# Designing a minibinder for a helical face of a xylose isomerase domain protein

## The site and the starting contacts

The target was a xylose isomerase domain protein, a TIM barrel from Enterobacterales. The face in question posed a mixed chemical problem. F93, P138 and V141 offered a greasy surface, but charged residues surrounded it: K85, K97, R137 and K179 were positive, while E51 and D89 were negative. A binder had to cover the first group without leaving the second unanswered.

Target sequence: MKIKGLTISNIAWNNDENDAVLNILKKHGINALEVAPAKVVNNIQDFSDEEVFLYKNKMNDAGIVISSMQALLFGGPAGSIFGNKEESDAIQFHLSKIIHMAGLLGAERLVFGSPKNRLKNHISFNQAVEIAANFFRPLAVQAHNVGTMICIEPNPVYYGCDFVTDSEEAIELVNEINKPGFGVHLDLAGLRLSKEDVYKRISLLNTGIAHFHISEKDLAPIGIDIEAHKLACEGFKNASYQGWLSIEMKRSETPLQDIDASISLVKEMYRSILC

The binder was a 69-residue minibinder.

Starting sequence: MFRSFRRLNPREYSEAEMEALYERYLELAREEGRRPTLSLEDFKDLLSFFGKFLTPDEFLEYLGENFIR

In silico complex, binder last:
């Protein structure tokens, strides 16, 4: 059993910093990226297959494969999957376009976080699960067909989320959808903020984990909650997870320095499960 | 092909209409000597989304491009 390796989300830098960051990735032997769709094309609301292939080829020429995508709704429609028909249809249509992009890029996992776009408010959890399942099922069929998977990310109440706020709720939704194109994403800081046992959750879910973010609270550079990283590493030693470990941090005031340091620290802390 | 999905069409399909359209999809594959890849259940799920934006003929064209091997 083997974890695929480290990847890193490009939300940590601006596109004009790509060349500098690619040099840092090459230095560390990182050959994969997780990408925000809005950074792949000029206009996320109107793009061509050719634009997507140009991006993929540029990354592939630099020795980089596209492992995954996140920030799927950035630059897209406002509203909620629980909103009126116009709002939910617009989000569904947008996600269908992103799934198409993922197929062209070869991205194997699509992280659906978007806590603001899934506030259930007064809808009961059971009603919300039913609505969300009907919303995602057609997208899950499309995703599987193009070689990808939508991965629901639990977002803790701390970030203002009220639907799928922990891994248990994520499992309930995934089970209701019951499609190979839809799975569970886990975020390390998210597990901590929801007060879930990191070691137990990772080791018990095992192959039920579709994608994983190595992260800090508020998407800070890596290196604050050292204990959480130790627990995660131990959890993965007792699991058969074969996906990517994706570093997720927002762009800091010193992005190149913080990206370089964060990758170095992750390689050290997770070395026993990385080749 | 994806750019042609700009039209919004809020059509709903009866069970009989969905099954009839599924049979047309199966016939498309047979006529080409190829294998259909969708179960009826997955076909209905896709139709619940794509039926909003595509006519039946446009949807079958999409399926022929993506769900026949």
């Amino acid at each position: 059993m083997k974890i695929k390796g480290l990847t890193i989300s490009n939300i940590a830098w601006n596109n004009d910093e790509n060349d500098a960051v690619l040099n840092i990735l090459k230095k560390h032997g990182i050959n994969a990226l997780e990408v925000a769709p809005a950074k792949v094309v000029n206009n996320i609301q109107d793009f061509s297959d050719e634009e997507v292939f140009l991006y993929k080829n540029k990354m592939n020429d630099a020795g980089i494969v596209i492992s995954s995508m996140q920030a799927l709704l950035f630059g897209g429609p406002a509203g909620s999957i629980f909103g009126n028909k116009e709002e939910s249809d617009a989000i569904q249509f947008h996600l269908s376009k992103i799934i198409h992009m993922a197929g062209l890029l070869g991205a194997e996992r699509l992280v659906f976080g978007s806590p603001k776009n899934r506030l259930k408010n007064h809808i009961s959890f059971n009603q919300a699960v039913e609505i969300a399942a009907n919303f995602f099922r057609p997208l899950a069929v499309q995703a599987h067909n193009v070689g990808t998977m939508i991965c629901i990310e639990p977002n803790p109440v701390y970030y203002g989320c009220d639907f799928v706020t922990d891994s248990e709720e994520a499992i309930e939704l995934v089970n209701e959808i019951n499609k190979p194109g839809f799975g569970v994403h886990l975020d390390l800081a998210g597990l901590r903020l929801s007060k879930e046992d990191v070691y137990k959750r990772i080791s018990l879910l095992n192959t039920g984990i579709a994608h994983f973010h190595i992260s800090e609270k508020d998407l800070a550079p890596i290196g604050i909650d050292i204990e959480a990283h130790k627990l995660a590493c131990e959890g993965f030693k007792n699991a058969s997870y074969q996906g990517w470990l994706s570093i997720e941090m927002k762009r800091s005031e010193t992005p190149l320095q913080d990206i370089d340091a964060s990758i170095s620290l992750v390689k050290e802390m997770y070395r026993s499960i990385l080749c | 092909m994806f750019r042609s999905f700009r039209r919004l069409n809020p059509r709903e399909y009866s069970e009989a209409e969905m099954e009839a359209l599924y049979e047309r999809y199966l016939e498309l594959a047979r006529e080409e000597g190829r294998r259909p890849t969708l179960s009826l259940e997955d076909f209905k799920d896709l139709l619940s989304f794509f039926g909003k934006f595509l006519t039946p003929d446009e949807f079958l064209e999409y399926l022929g491009e993506n769900f026949i091997r």

In the starting model, the binder's second helix did most of the work. F49 covered the target's Q92, F93, S96 and P138, while L46 sat against V141. D42 and D45 both formed salt bridges with K179, and K52 formed one with D89. F2 and F5, in the N-terminal loop, reached S96, K97 and F93. At the other end, N66 and F67 met N145.

Every structure and effect described here is computed, a likely but unverified prediction from a structural model. Each variant was compared with the parent sequence, the best design up to that point, and its mutations were carried forward only where the text says so.

## The C-terminal stretch and the first helix

The first variant combined L54P + N66D. Predicted binding change: a large decrease. L54 had no steady target contact, while N66 used its backbone to hydrogen-bond the target's N145. The model could no longer place the binder with confidence. Proline restricts the backbone and aspartate adds a negative charge, so either may have contributed; the pair does not separate them.

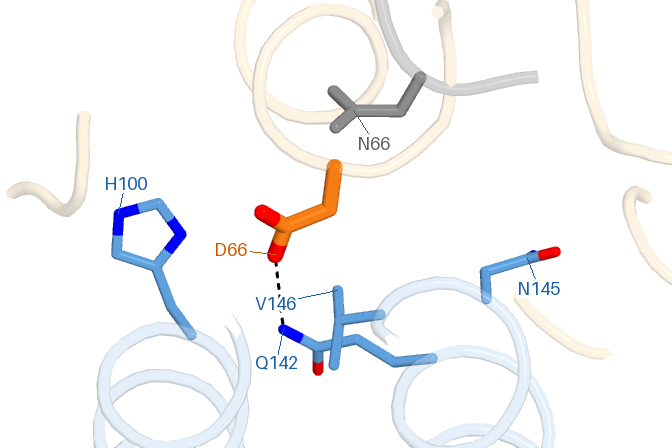
Close-up of N66D, with the target's H100, Q142, N145 and V146 in blue, the old side chain in gray and the new one in orange. Here and below, any dashes link polar atoms that lie close in one sampled model; a bond that most other predictions lack is treated as absent in the text.

The next variant carried L28R alone, in the first helix. It was a large predicted loss for binding. L28 had touched nothing steadily on the target, yet the variant lost its confident placement. The contacts do not explain why.

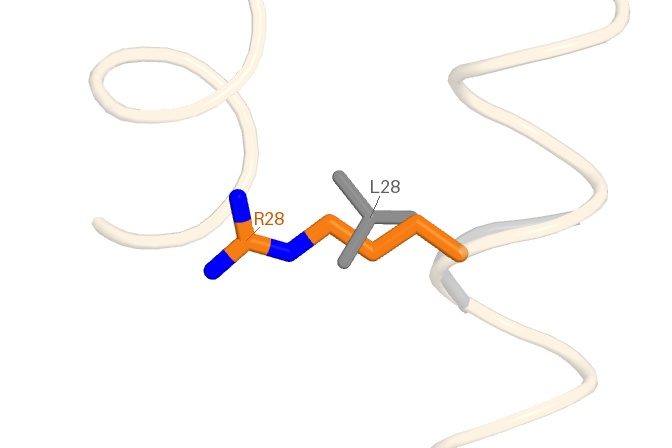
Close-up of L28R, laid onto the earlier design's pose, with no target residue near enough to be drawn.

## The second helix and its neighbors

D42V + D45Y changed two acidic residues on the second helix. The pair was likely a severe setback. In the parent sequence, D42 lay against V141, D45 lay against R137, and both bridged to K179. The variant had no reliable modelled pose. Both replacements are uncharged, so losing the negative charges opposite K179 probably mattered.

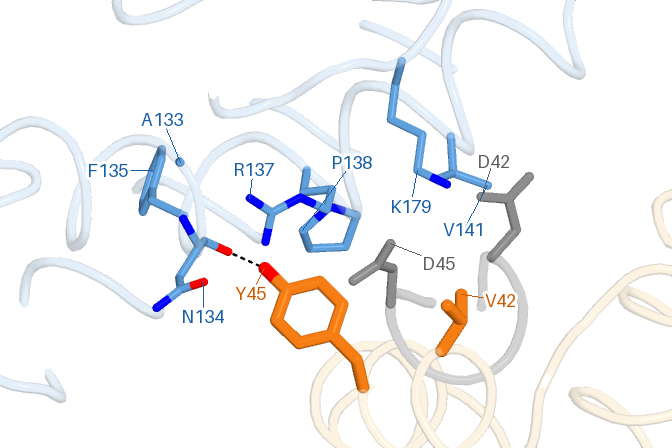
Close-up of D42V and D45Y, with A133, N134, F135, R137, P138, V141 and K179 of the target.

L46W + F67K followed. Binding-wise, this variant was predicted to be badly impaired. L46 had rested on V141 and F67 on N145; neither contact could be confirmed afterward because the pose was uncertain. Tryptophan is much bulkier than leucine, and lysine replaces an aromatic ring with a charged chain. Either change could have hurt.

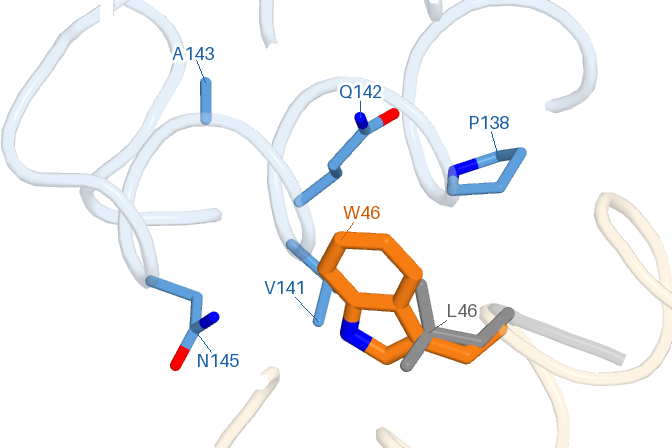
Close-up of L46W, laid onto the earlier design's pose, with P138, V141, Q142, A143 and N145 of the target.

F67N tested the C-terminal aromatic by itself. Predicted binding change: again a large decrease. F67 had packed against the target's N145, and the model found no dependable pose with asparagine there. The smaller, polar side chain probably could not replace the ring's packing surface.

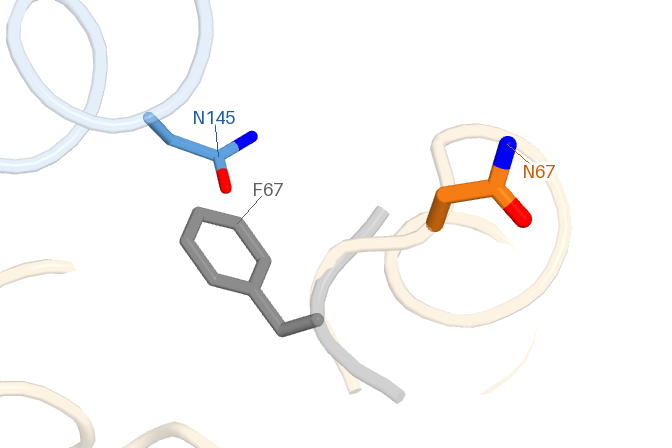
Close-up of F67N, laid onto the earlier design's pose, with the target's N145.

F50L was a single mutation on the second helix. It was a large predicted loss for binding. F50 made only slight contact with S96 and Q142, so the lost placement seems out of proportion to what it touched. Leucine is smaller and lacks the ring, which may have disturbed packing within the binder.

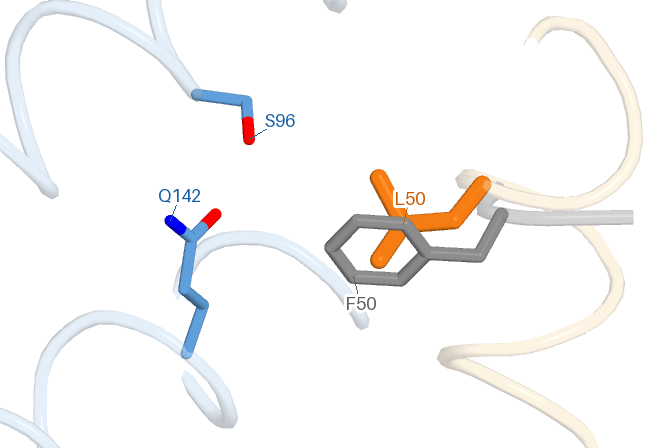
Close-up of F50L, with S96 and Q142 of the target.

F50W + F67M changed both of those aromatic positions. The variant was likely a setback, though a smaller one than F50L or F67N. The light touch of F50 on S96 and Q142, and the packing of F67 on N145, both became uncertain along with the pose. Tryptophan keeps an aromatic ring but is larger, while methionine gives up the ring at position 67; the two effects cannot be divided.

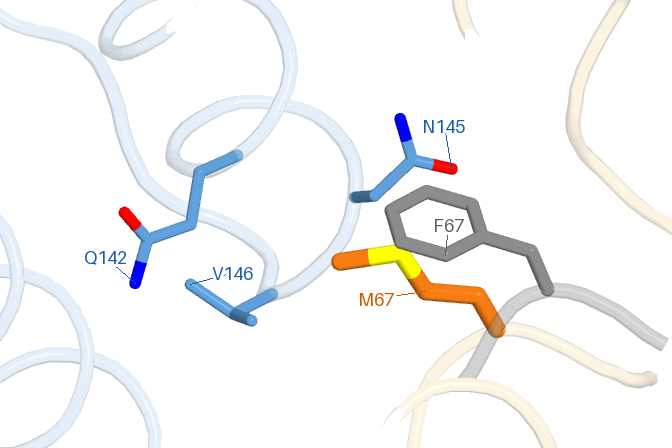
Close-up of F67M, with Q142, N145 and V146 of the target.

D42I + D45Y returned to the acidic pair. Binding-wise, the variant was predicted to be severely impaired. As with D42V + D45Y, both salt bridges to K179 were at stake, and no trustworthy pose remained. Isoleucine is greasy enough for V141 but cannot answer a positive charge, which fits the earlier result.

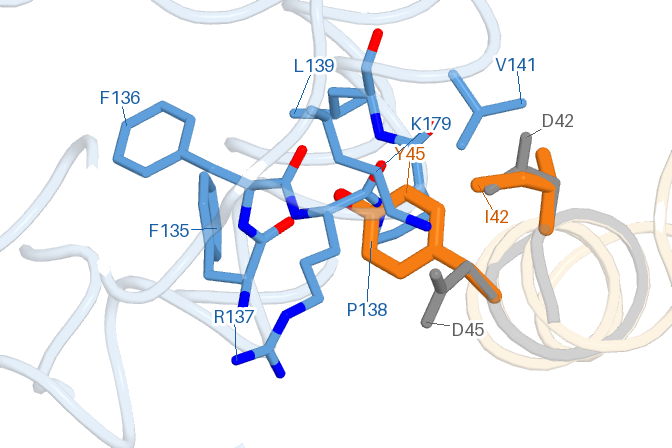
Close-up of D42I and D45Y, laid onto the earlier design's pose, with F135, F136, R137, P138, L139, V141 and K179 of the target.

F5L + F49A trimmed two aromatics that shared the target's F93. Predicted binding change: a large decrease. F49 had also covered Q92, S96 and P138, and alanine is far too small to fill that space. That is a plausible cause of the lost pose, but F5L may have added to it.

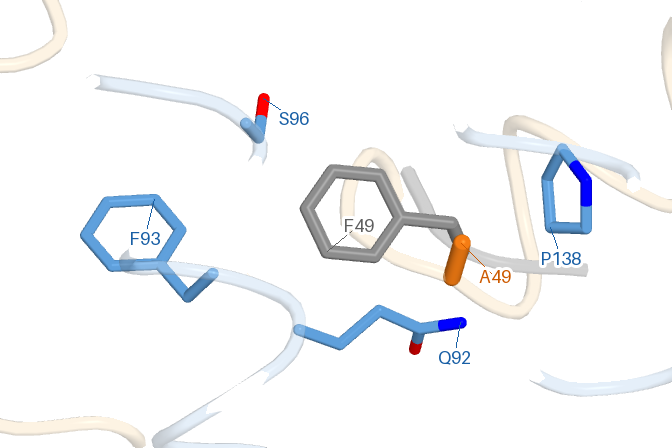
Close-up of F49A, with Q92, F93, S96 and P138 of the target.

## The N-terminal loop and the second helix

N9P placed a proline in the N-terminal loop. It was a large predicted gain for binding, and the variant became the new parent sequence. Neither N9 nor P9 touched the target steadily. Elsewhere in the loop, however, F5 now reached D89 and A90, and R7 packed against D89. Proline's rigidity may have helped the loop hold a useful shape.

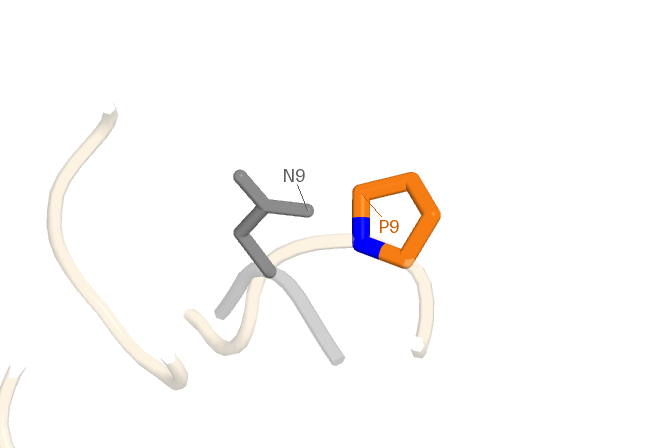
Close-up of N9P, with no target residue near enough to be drawn.

On that parent, D45N + F50M altered two helix positions. This was likely a severe setback. D45 had packed on R137 and bridged to K179, while F50 had only grazed S96 and Q142. The model lost confidence in the pose. Asparagine is similar in size to aspartate but uncharged, so the missing charge may have counted, alongside the loss of the ring at position 50.

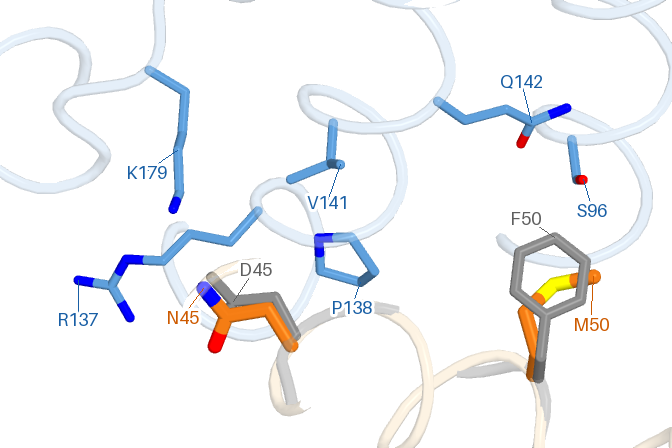
Close-up of D45N and F50M, laid onto the earlier design's pose, with S96, R137, P138, V141, Q142 and K179 of the target.

F49L isolated the central aromatic. Binding-wise, the variant was predicted to be badly impaired. F49 had covered Q92, F93, S96 and P138, and with leucine there the placement was no longer dependable. Leucine is still greasy, so the size and aromaticity of phenylalanine probably both mattered.

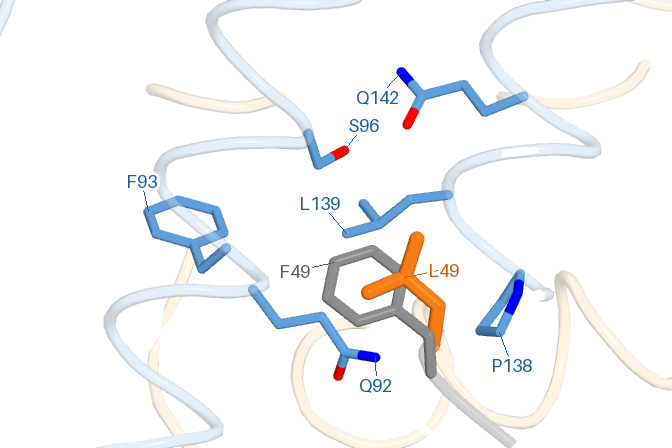
Close-up of F49L, with Q92, F93, S96, P138, L139 and Q142 of the target.

## The aromatic contacts with F93 and N145

F53Y + F67Y added a hydroxyl group to each of two aromatics. Predicted binding change: an increase, and both mutations were carried forward. Y53 still packed on the target's F93 and Y67 on N145, while R7 lost its packing on D89. These contacts do not explain the gain. Tyrosine does preserve the ring at both positions.

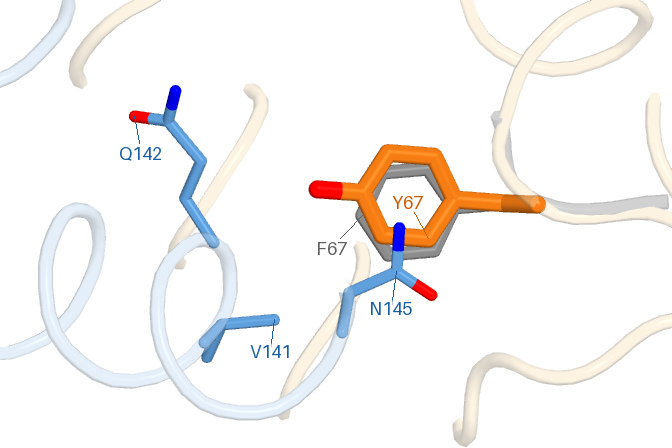
Close-up of F67Y, with V141, Q142 and N145 of the target.

## The N-terminal residues and F50

F5M + L28R paired a loop mutation with the helix change seen earlier. It was a predicted gain for binding, and the variant became the parent sequence. M5 kept F93 but gave up D89 and A90. In exchange, F2 packed on S96 and H100, and R3 formed a salt bridge with D46. R28 still made no steady contact. The new charge pairing at R3 may have helped, but the pair leaves credit undivided.

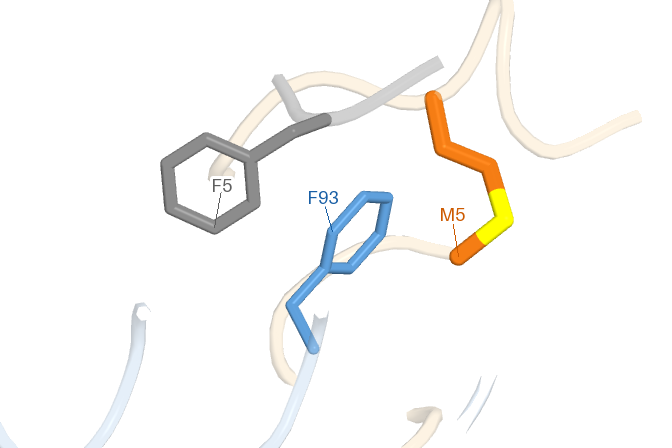
Close-up of F5M, with the old binder laid onto the new pose and the target's F93 shown.

R3K + Y53F came next. The combination was likely a setback, and the parent sequence stayed in place. R3 had bridged to D46 and packed on F47 and S48; K3 made only slight contact with D46. F53 still met F93, but F2 no longer did. Lysine is also positive, so arginine's larger charged group may have been the better fit, although Y53F could have contributed.

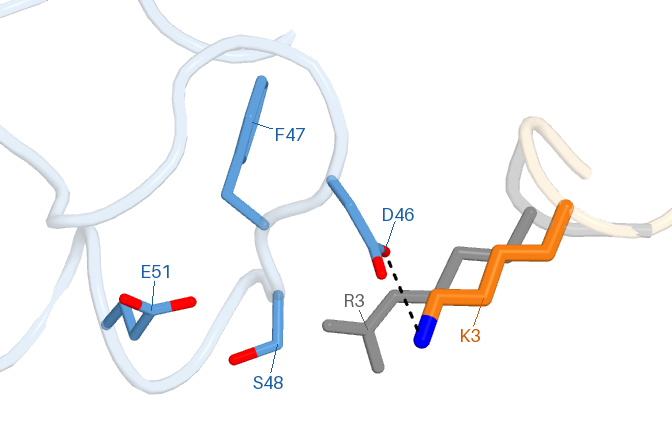
Close-up of R3K, with D46, F47, S48 and E51 of the target.

F50A reduced the side chain at position 50 to a single methyl group. Binding-wise, the variant was predicted to be severely impaired. The faint contacts with S96 and Q142 disappeared, and F2 let go of S96, K97 and H100, while M1 gained H100. Losing the bulk of F50 may have disturbed the surrounding packing.

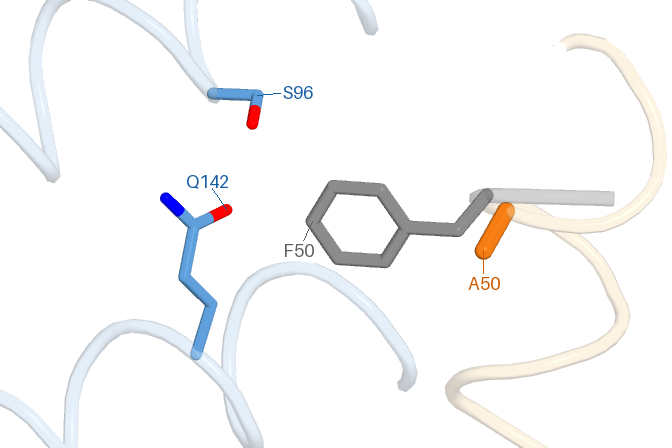
Close-up of F50A, with S96 and Q142 of the target.

The best design overall therefore carried F5M, N9P, L28R, F53Y and F67Y. It was predicted to be far better than the starting sequence, with a confidently modelled interface.

Final sequence: MFRSMRRLPPREYSEAEMEALYERYLERAREEGRRPTLSLEDFKDLLSFFGKYLTPDEFLEYLGENYIR

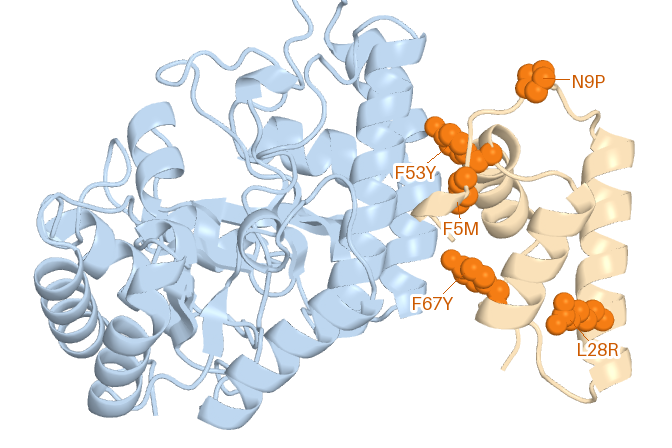
The whole final complex, with the target in pale blue, the binder in pale orange and the side chains that differ from the start as orange spheres.

## What this target wants from a binder

The predictions favor a second helix that presents both grease and charge. Position 49 should hold phenylalanine against F93 and P138, since leucine alone was a large predicted loss. Position 50 also favored phenylalanine despite its faint contacts; leucine and alanine each failed alone, and tryptophan and methionine fared poorly in pairs. Keep acids at 42 and 45 to face K179, though their separate contributions remain unresolved. L46 and K52 are sensible to retain for V141 and D89, but neither was tested alone.

At position 67, an aromatic ring beside N145 looks preferable to asparagine. Tyrosine appeared in a better variant, but together with F53Y. In the N-terminal loop, proline at 9 had the clearest support, and arginine at 3 is a reasonable partner for D46. Methionine at 5 and arginine at 28 were accepted together; L28R alone had failed in the starting sequence, so its effect may depend on context.

Avoid stripping charge from the acidic pair, shrinking the central phenylalanines, or judging a position only by what it touches. N9 and F50 touched the target little or not at all, yet changing either one shifted the prediction greatly.